The target was a ferredoxin from Bacteriovorax stolpii, or possibly one domain of it. The site was a largely helical surface that mixed charged side chains with exposed tyrosines, and the binder was a nanobody. All structures and outcomes described here were predicted by computation, and none came from an experiment.

Target sequence: MKECIDNCLNCFRVCEEAVSRAIESSNINTEHVKLLQACATICMTSAEFMMIESNYHYDTCGLCAKICRACAKDCENGSEAWMQECYEACTKCAYSCEGMSKMGH

Starting nanobody: QVKLQESGGGLVQPGESLTLSCAVSVRSFSTYALGWYRQAPGKQREMVASISTKGRTTYLDSVKGRFTVSRDNTKNTVKLQMNSLKPEDTAIYYCNAVDEDDPDGEWYWGQGTQVTVSS

Backbone model:
Amino acid sequence: MKECIDNCLNCFRVCEEAVSRAIESSNINTEHVKLLQACATICMTSAEFMMIESNYHYDTCGLCAKICRACAKDCENGSEAWMQECYEACTKCAYSCEGMSKMGH
Amino acid sequence: QVKLQESGGGLVQPGESLTLSCAVSVRSFSTYALGWYRQAPGKQREMVASISTKGRTTYLDSVKGRFTVSRDNTKNTVKLQMNSLKPEDTAIYYCNAVDEDDPDGEWYWGQGTQVTVSS
């Protein structure tokens, strides 16, 4: 559980920083910004539910894995360092959250 | 429908190596990202390693440098080379697959293979 919490907190930070960089672009991709913010929100929520040992963390981790995969895909081919950091953080978080969502079985 | 079958688990002594293999039955194997997970009794299922369609890898921090994930798109297999095994690596190991181009796609899981490192 601790590693998944840490991955979610890191992904939250990285996605929020990515929002800041994306909105400074001369050609803002609004759908990318929305996805980054959605990813940051679900990562923070999943981390909090795991920290308080809420049984709802199985559901939020499942959604977190889904959104983080979408976010990682958007960042995968970006040439800028912050996009590559976003890809790595979202990929790690998606995979750990997918595993965590299976504990409710 | 995607079917996964793990093999290569067993009982080993600390410091020894094992190679896990997962056969993935699917027509479009090259579009799937693949992963290895492990679960010890009473613990969460944790990601160990993943490999993208382009061969990009991610590892659990505690296995970095000891474990290597690889894929063979001609044989539809993903492998996990596990070196310098420790008692804390004892778990059931699962492979999984997800269509990398479909964020809404299902995750498909194998049935698992037991790895036991004697203490």
């Amino acid at each position: 559980m601790k590693e998944c919490i840490d991955n979610c907190l890191n992904c939250f930070r990285v996605c929020e920083e990515a929002v800041s960089r994306a909105i400074e672009s001369s050609n803002i991709n609004t759908e990318h910004v929305k996805l980054l913010q959605a990813c940051a929100t679900i990562c923070m929520t999943s981390a909090e539910f795991m920290m308080i040992e809420s049984n709802y963390h199985y559901d939020t981790c499942g959604l977190c894995a889904k959104i983080c995969r979408a976010c990682a895909k958007d960042c995968e081919n970006g040439s800028e360092a912050w996009m590559q950091e976003c890809y790595e953080a979202c990929t790690k978080c998606a995979y750990s959250c997918e595993g965590m969502s299976k504990m409710g079985h | 429908q995607v079917k996964l079958q793990e093999s290569g688990g067993g009982l080993v002594q600390p410091g020894e190596s094992l190679t896990l293999s997962c056969a993935v039955s699917v027509r479009s194997f090259s579009t799937y990202a693949l992963g290895w997970y492990r679960q010890a009794p009473g613990k969460q299922r944790e990601m160990v390693a993943s490999i993208s369609t382009k061969g990009r890898t991610t590892y659990l921090d505690s296995v970095k440098g000891r474990f290597t994930v690889s894929r063979d798109n001609t044989k539809n297999t993903v492998k996990l080379q596990m070196n310098s095994l420790k008692p804390e690596d004892t778990a059931i190991y699962y492979c999984n697959a997800v269509d990398e181009d479909d964020p809404d796609g299902e995750w498909y899981w194998g049935q698992g293979t037991q790895v036991t490192v004697s203490s």

Residues are numbered sequentially along each chain, not by an antibody scheme. Initially, the nanobody's Y37, M47 and S50 gathered around target Y95, while its CDR3 loop ran along the target's basic K66, R69 and K73. Each step mutated the nanobody and was compared with the reference, the best design up to that point.

Step 1, G35S/Y59W/D99N, scored level with the reference. The new serine rested against target Y95, but the tryptophan found no lasting partner, and binder T58 lost contact with target K92. N99 kept the hydrogen bond to target R69, as expected for a bond made through the backbone. The mutations were not kept.

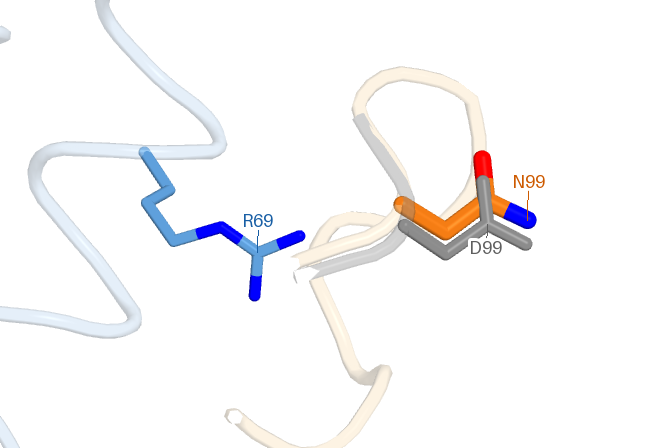
D99N near target R69, with the old side chain in gray, the new one in orange and target residues in blue. In every panel, a dashed line is a polar contact in that particular model; a bond that most other predictions lack is treated as absent in the text.

In step 2, R56G made no appreciable difference to predicted binding. This CDR2 arginine had lain against target Y87 and formed a salt bridge with target E88, and glycine did neither. The arginine apparently gave little net benefit here, perhaps because exposed ion pairs must compete with water. The reference stood.

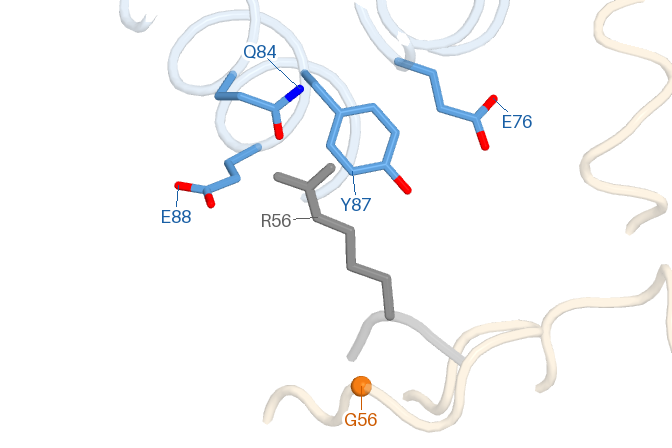
R56G with target E76, Q84, Y87 and E88.

Step 3, E100P/W107G, scored far below the reference, and no reliable binding arrangement emerged. Binder W107 had covered target R69, Y95 and E98 and hydrogen-bonded to the last of these. Glycine removed that broad surface, while proline may have constrained CDR3, so either could have been responsible.

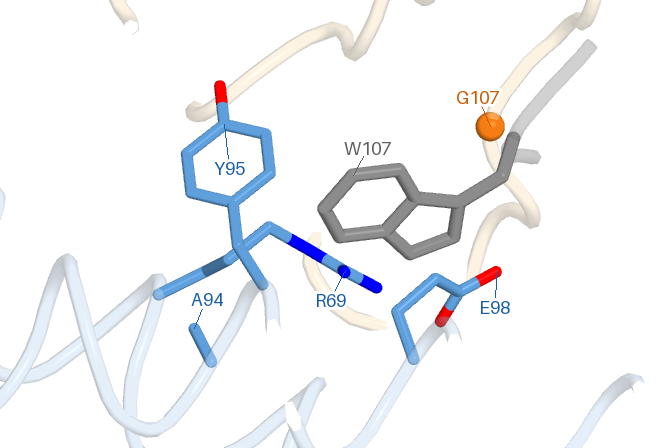
W107G with target R69, A94, Y95 and E98.

The predicted effect of N96K/P103K/W107R in step 4 was strongly negative. The complex could not be modelled with confidence. Besides removing the tryptophan, these mutations put three positive charges into a loop facing a basic patch on the target, which plausibly caused repulsion.

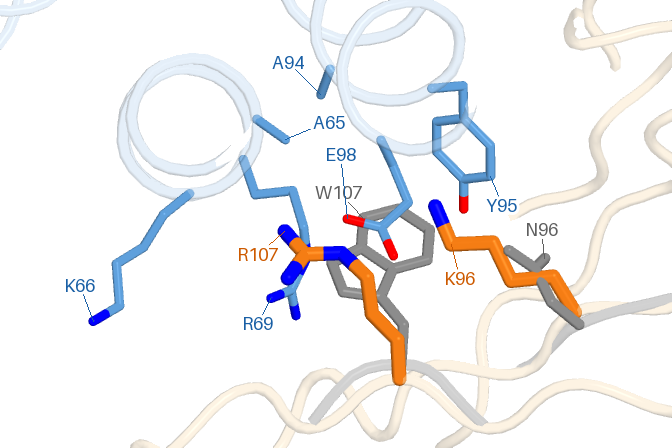
W107R and N96K, laid onto the earlier design's pose, with target A65, K66, R69, A94, Y95 and E98.

Step 5, R56G/P103D/W107Y, gave a much poorer predicted binder, again with no dependable placement. Since R56G alone had been tolerated, suspicion fell on CDR3. There, P103 had touched target A70, and tyrosine offered a smaller ring system than W107.

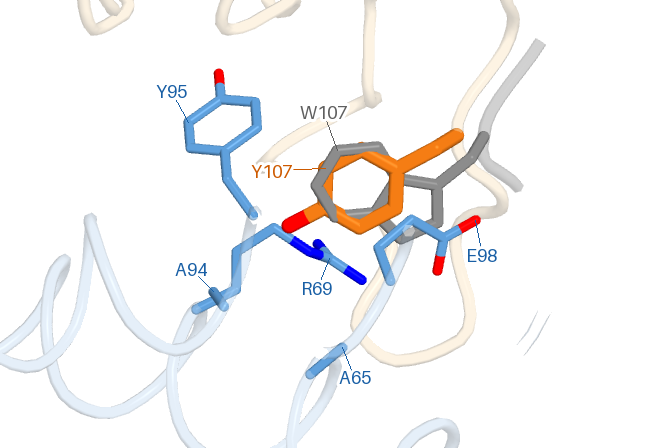
W107Y with target A65, R69, A94, Y95 and E98.

In step 6, L34D/E100D was predicted to be advantageous. Position 34 in CDR1 still only grazed target Y95, the shorter acid at position 100 remained near the like charge of target E76, and binder T58 slipped away from target K92. These contacts did not explain the gain, and neither mutation was tested alone. The pair was carried into the new reference.

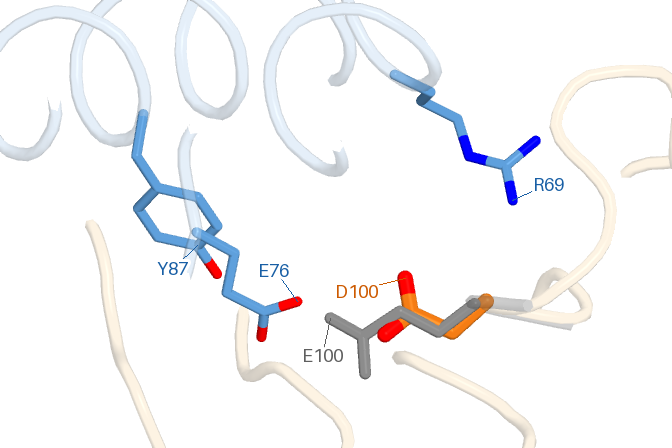
E100D with target R69, E76 and Y87.

Step 7, D34I/R56Q/D101E, scored well below this reference. Binder R56 had engaged target Q84, Y87 and E88, whereas glutamine merely brushed Y87. E101 preserved the salt bridge to target K73, and I34 remained at the margin of target Y95. The lost arginine contacts were the visible change, although step 2 cautioned against blaming them alone.

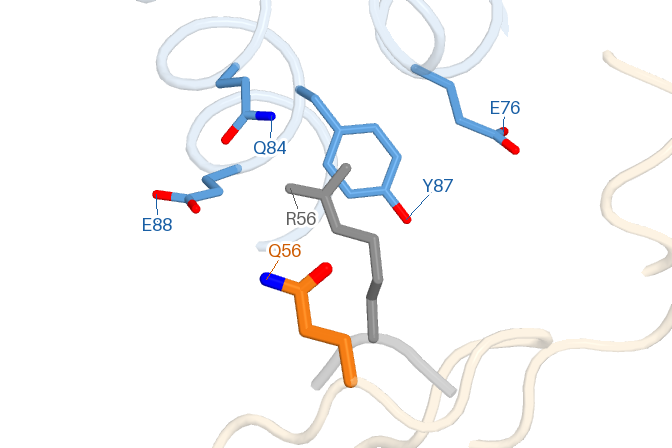
R56Q with target E76, Q84, Y87 and E88.

R56A/D101F, in step 8, was predicted to be severely damaging. Alanine made no sustained contact, and phenylalanine could not replace the salt bridge from binder D101 to target K73. An acid seemed the better partner for that lysine, though the two losses could not be separated.

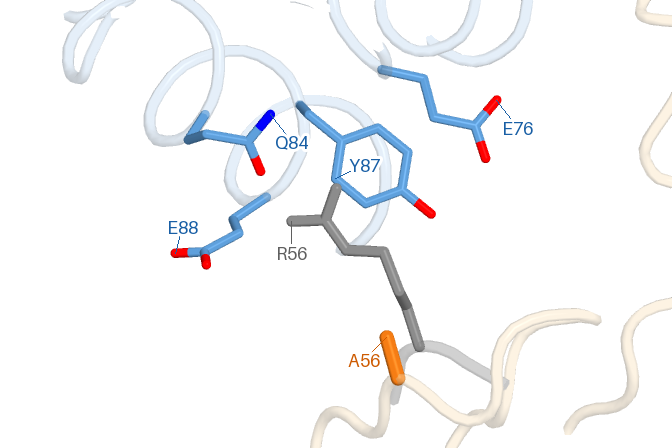
R56A with target E76, Q84, Y87 and E88.

Step 9, A33Y/R56M/W107N, fell far below the reference and left the binding position uncertain. Asparagine could not span the target surface that W107 had covered, and tyrosine added bulk beside target Y95. The methionine could not be judged in such company.

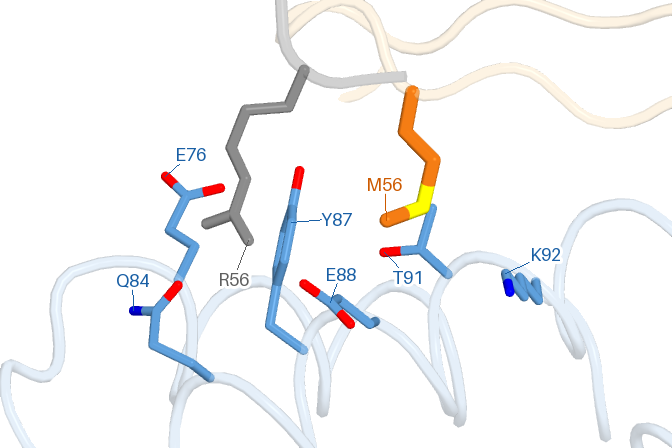
R56M with target E76, Q84, Y87, E88, T91 and K92.

In step 10, D100Q had a strongly negative predicted effect. Locally it looked attractive, because a like-charge pairing with target E76 became a hydrogen bond, and further bonds appeared elsewhere. However, binder D101 lost its salt bridge to target K73, and binder W109 lost its hydrogen bond to target E98. Relieving one repulsion had apparently unsettled more valuable interactions.

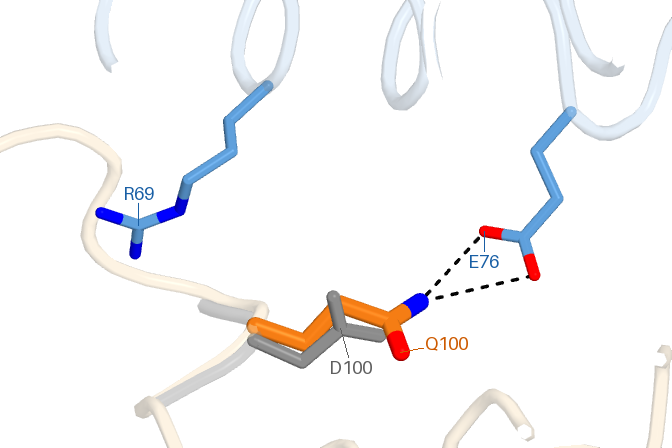
D100Q with target R69 and E76.

Step 11, D34S/D104K, produced a poorer predicted binder. S34 stayed peripheral, and the lysine gave up the slight contact of D104 with target K66 and R69. Binder D100 gained a salt bridge to target R69, but the D101 bridge to target K73 and the W107 hydrogen bond to target E98 disappeared. Reversing a charge beside the basic patch may have shifted the loop.

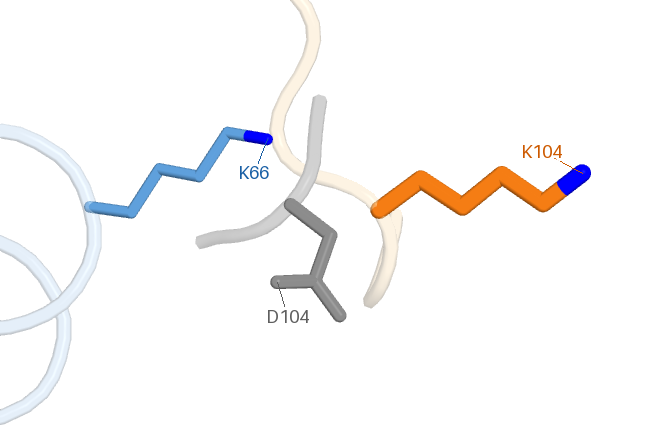
D104K with target K66.

K54N scored below the reference in step 12. The CDR2 lysine had hydrogen-bonded to target N77, and the shorter asparagine bonded to target E76 instead. The exchange was evidently unequal, perhaps because lysine's reach and positive charge suited this spot beside an acid.

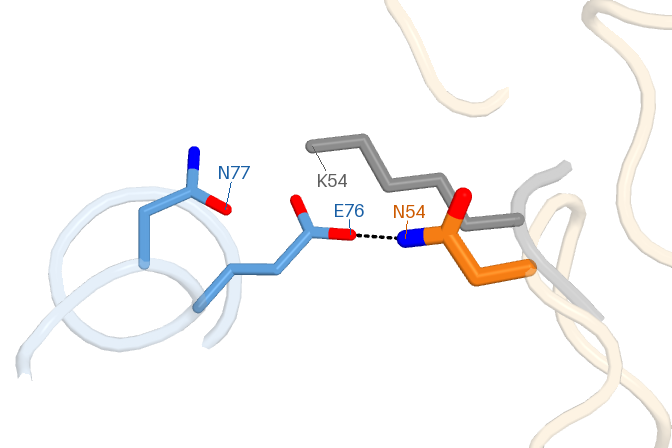
K54N with target E76 and N77.

Step 13, D34K/V98Q, was predicted to be highly damaging. Q98 kept valine's contact with target R69 and added a hydrogen bond to target Y95, which K34 only skimmed. Despite other new contacts, framework residues Y37, Q44 and L60 lost their packing against target G99, M100 and E3, respectively. This suggested that the nanobody had settled less favorably as a whole.

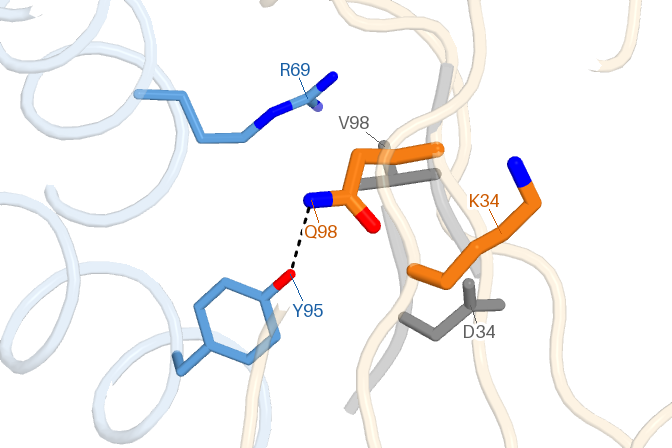
V98Q and D34K with target R69 and Y95.

For step 14, R56V/P103T, the predicted effect was negative. Threonine retained proline's contacts with target R69 and A70 and also reached K73, while binder T58 regained target K92. Valine, however, held none of the arginine's partners. That loss or a more flexible CDR3 may have outweighed the additions.

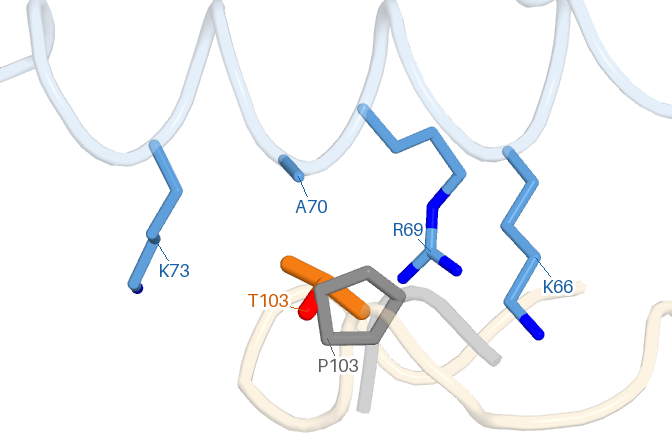
P103T with target K66, R69, A70 and K73.

Step 15, A33G/T58N/P103E, scored above the reference. N58 lay against target K92, and although G33 hardly met target Y95, its neighbor D34 gained a backbone hydrogen bond to that tyrosine. Binder Q44 also bonded to target H57, while R56 let go of target Q84 and Y87. E103 made less contact than proline had, but its charge may have complemented the basic patch. All three mutations were retained, with no way to divide the credit.

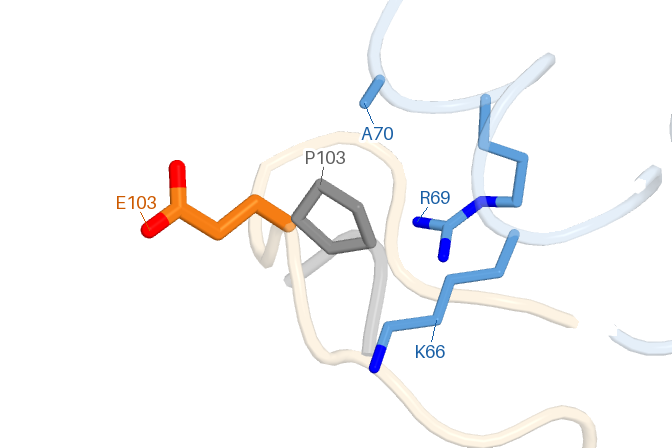
P103E with target K66, R69 and A70.

In step 16, R56L gave a better predicted binder and became the reference. Leucine surrendered the salt bridge to target E88 but packed against target Y87, E88 and T91. Binder S52 gained a hydrogen bond to target Y87 and D104 a salt bridge to target K66, while D100 lost a backbone bond to target K73. Leucine probably fitted the ring and nonpolar side-chain atoms here, with a reach that alanine and valine had lacked in earlier backgrounds.

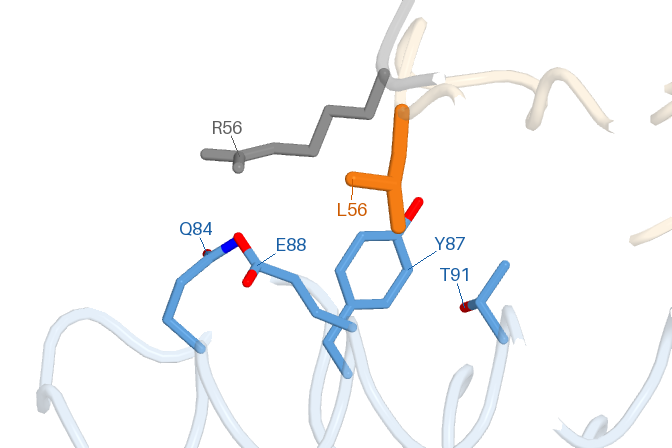
R56L with target Q84, Y87, E88 and T91.

The predicted effect of G33K in step 17 was sharply negative. Lysine approached target R69, T91 and Y95 without engaging any firmly. Binder L56 lost its packing on target E88 and T91, and Q44 lost its bond to target H57. A long, positive side chain near the target's arginine seemed to push the interface out of alignment.

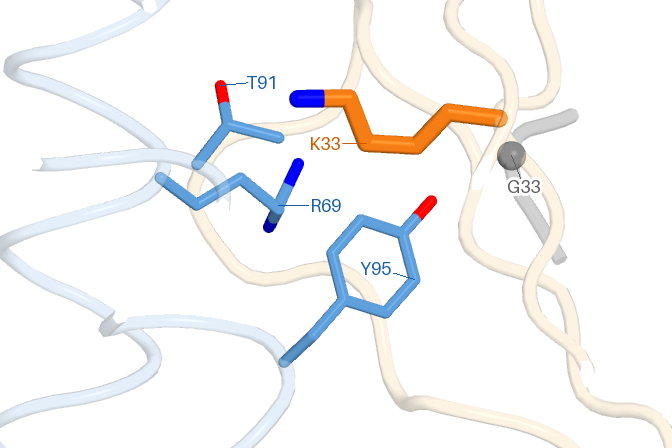
G33K with target R69, T91 and Y95.

Step 18, S52L/L56P/G105R, scored far below the reference, with no credible complex to inspect. Leucine could not reproduce the S52 hydrogen bond to target Y87, proline replaced the well-packed L56, and arginine brought positive charge near target R69. Any of these could have contributed.

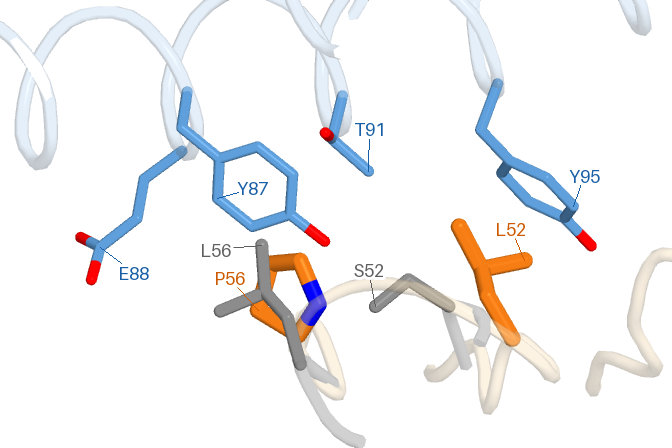
L56P and S52L with target Y87, E88, T91 and Y95.

In step 19, D34L/W107Y yielded a much poorer predicted binder. L34 kept the backbone bond to target Y95. Y107 touched target A65 and E98 but abandoned R69, A94 and Y95, and binder D104 lost its salt bridge to target K66. The smaller aromatic surface was the likelier cause, although the effect of removing D34 was not isolated.

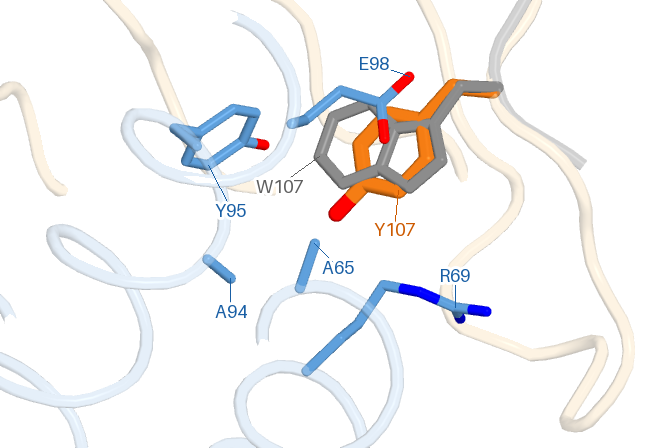
W107Y with target A65, R69, A94, Y95 and E98.

The best design was therefore that of step 16, carrying A33G/L34D/R56L/T58N/E100D/P103E. It scored far above the starting nanobody, and its interface was modelled with confidence.

Final nanobody: QVKLQESGGGLVQPGESLTLSCAVSVRSFSTYGDGWYRQAPGKQREMVASISTKGLTNYLDSVKGRFTVSRDNTKNTVKLQMNSLKPEDTAIYYCNAVDDDDEDGEWYWGQGTQVTVSS

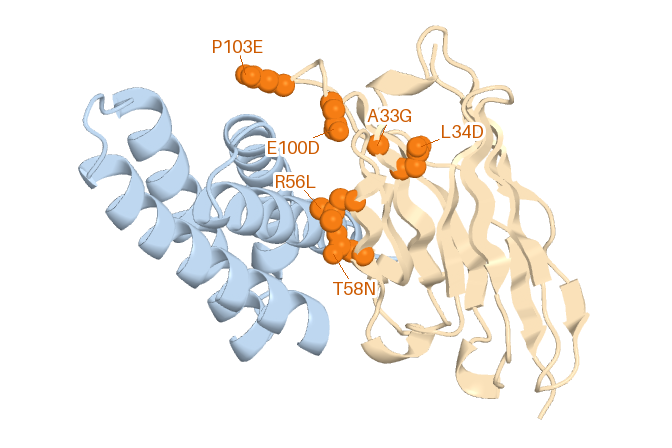
The whole final complex, with the target in pale blue, the binder in pale orange and side chains that differ from the start as orange spheres.

For this target, the predictions favored a broad packing surface flanked by acidic residues. Binder Y37, M47, S50 and W107 surrounded target Y95, and W109 bonded to target E98. Tryptophan appeared best at position 107, since every variant lacking it scored far lower, although each carried other mutations. In CDR3, binder D100, D101 and D104 paired with target R69, K73 and K66, respectively. In CDR2, the predictions favored leucine at 56 against target Y87, E88 and T91, and lysine at 54 beside target E76 and N77, with S52 supplying a hydroxyl for target Y87.

They also favored a small residue at binder position 33 and, less certainly, aspartate at 34. They argued against shrinking W107, neutralizing D100 or adding positive charge near the target's basic patch, and against accepting a new hydrogen bond at the cost of established contacts elsewhere.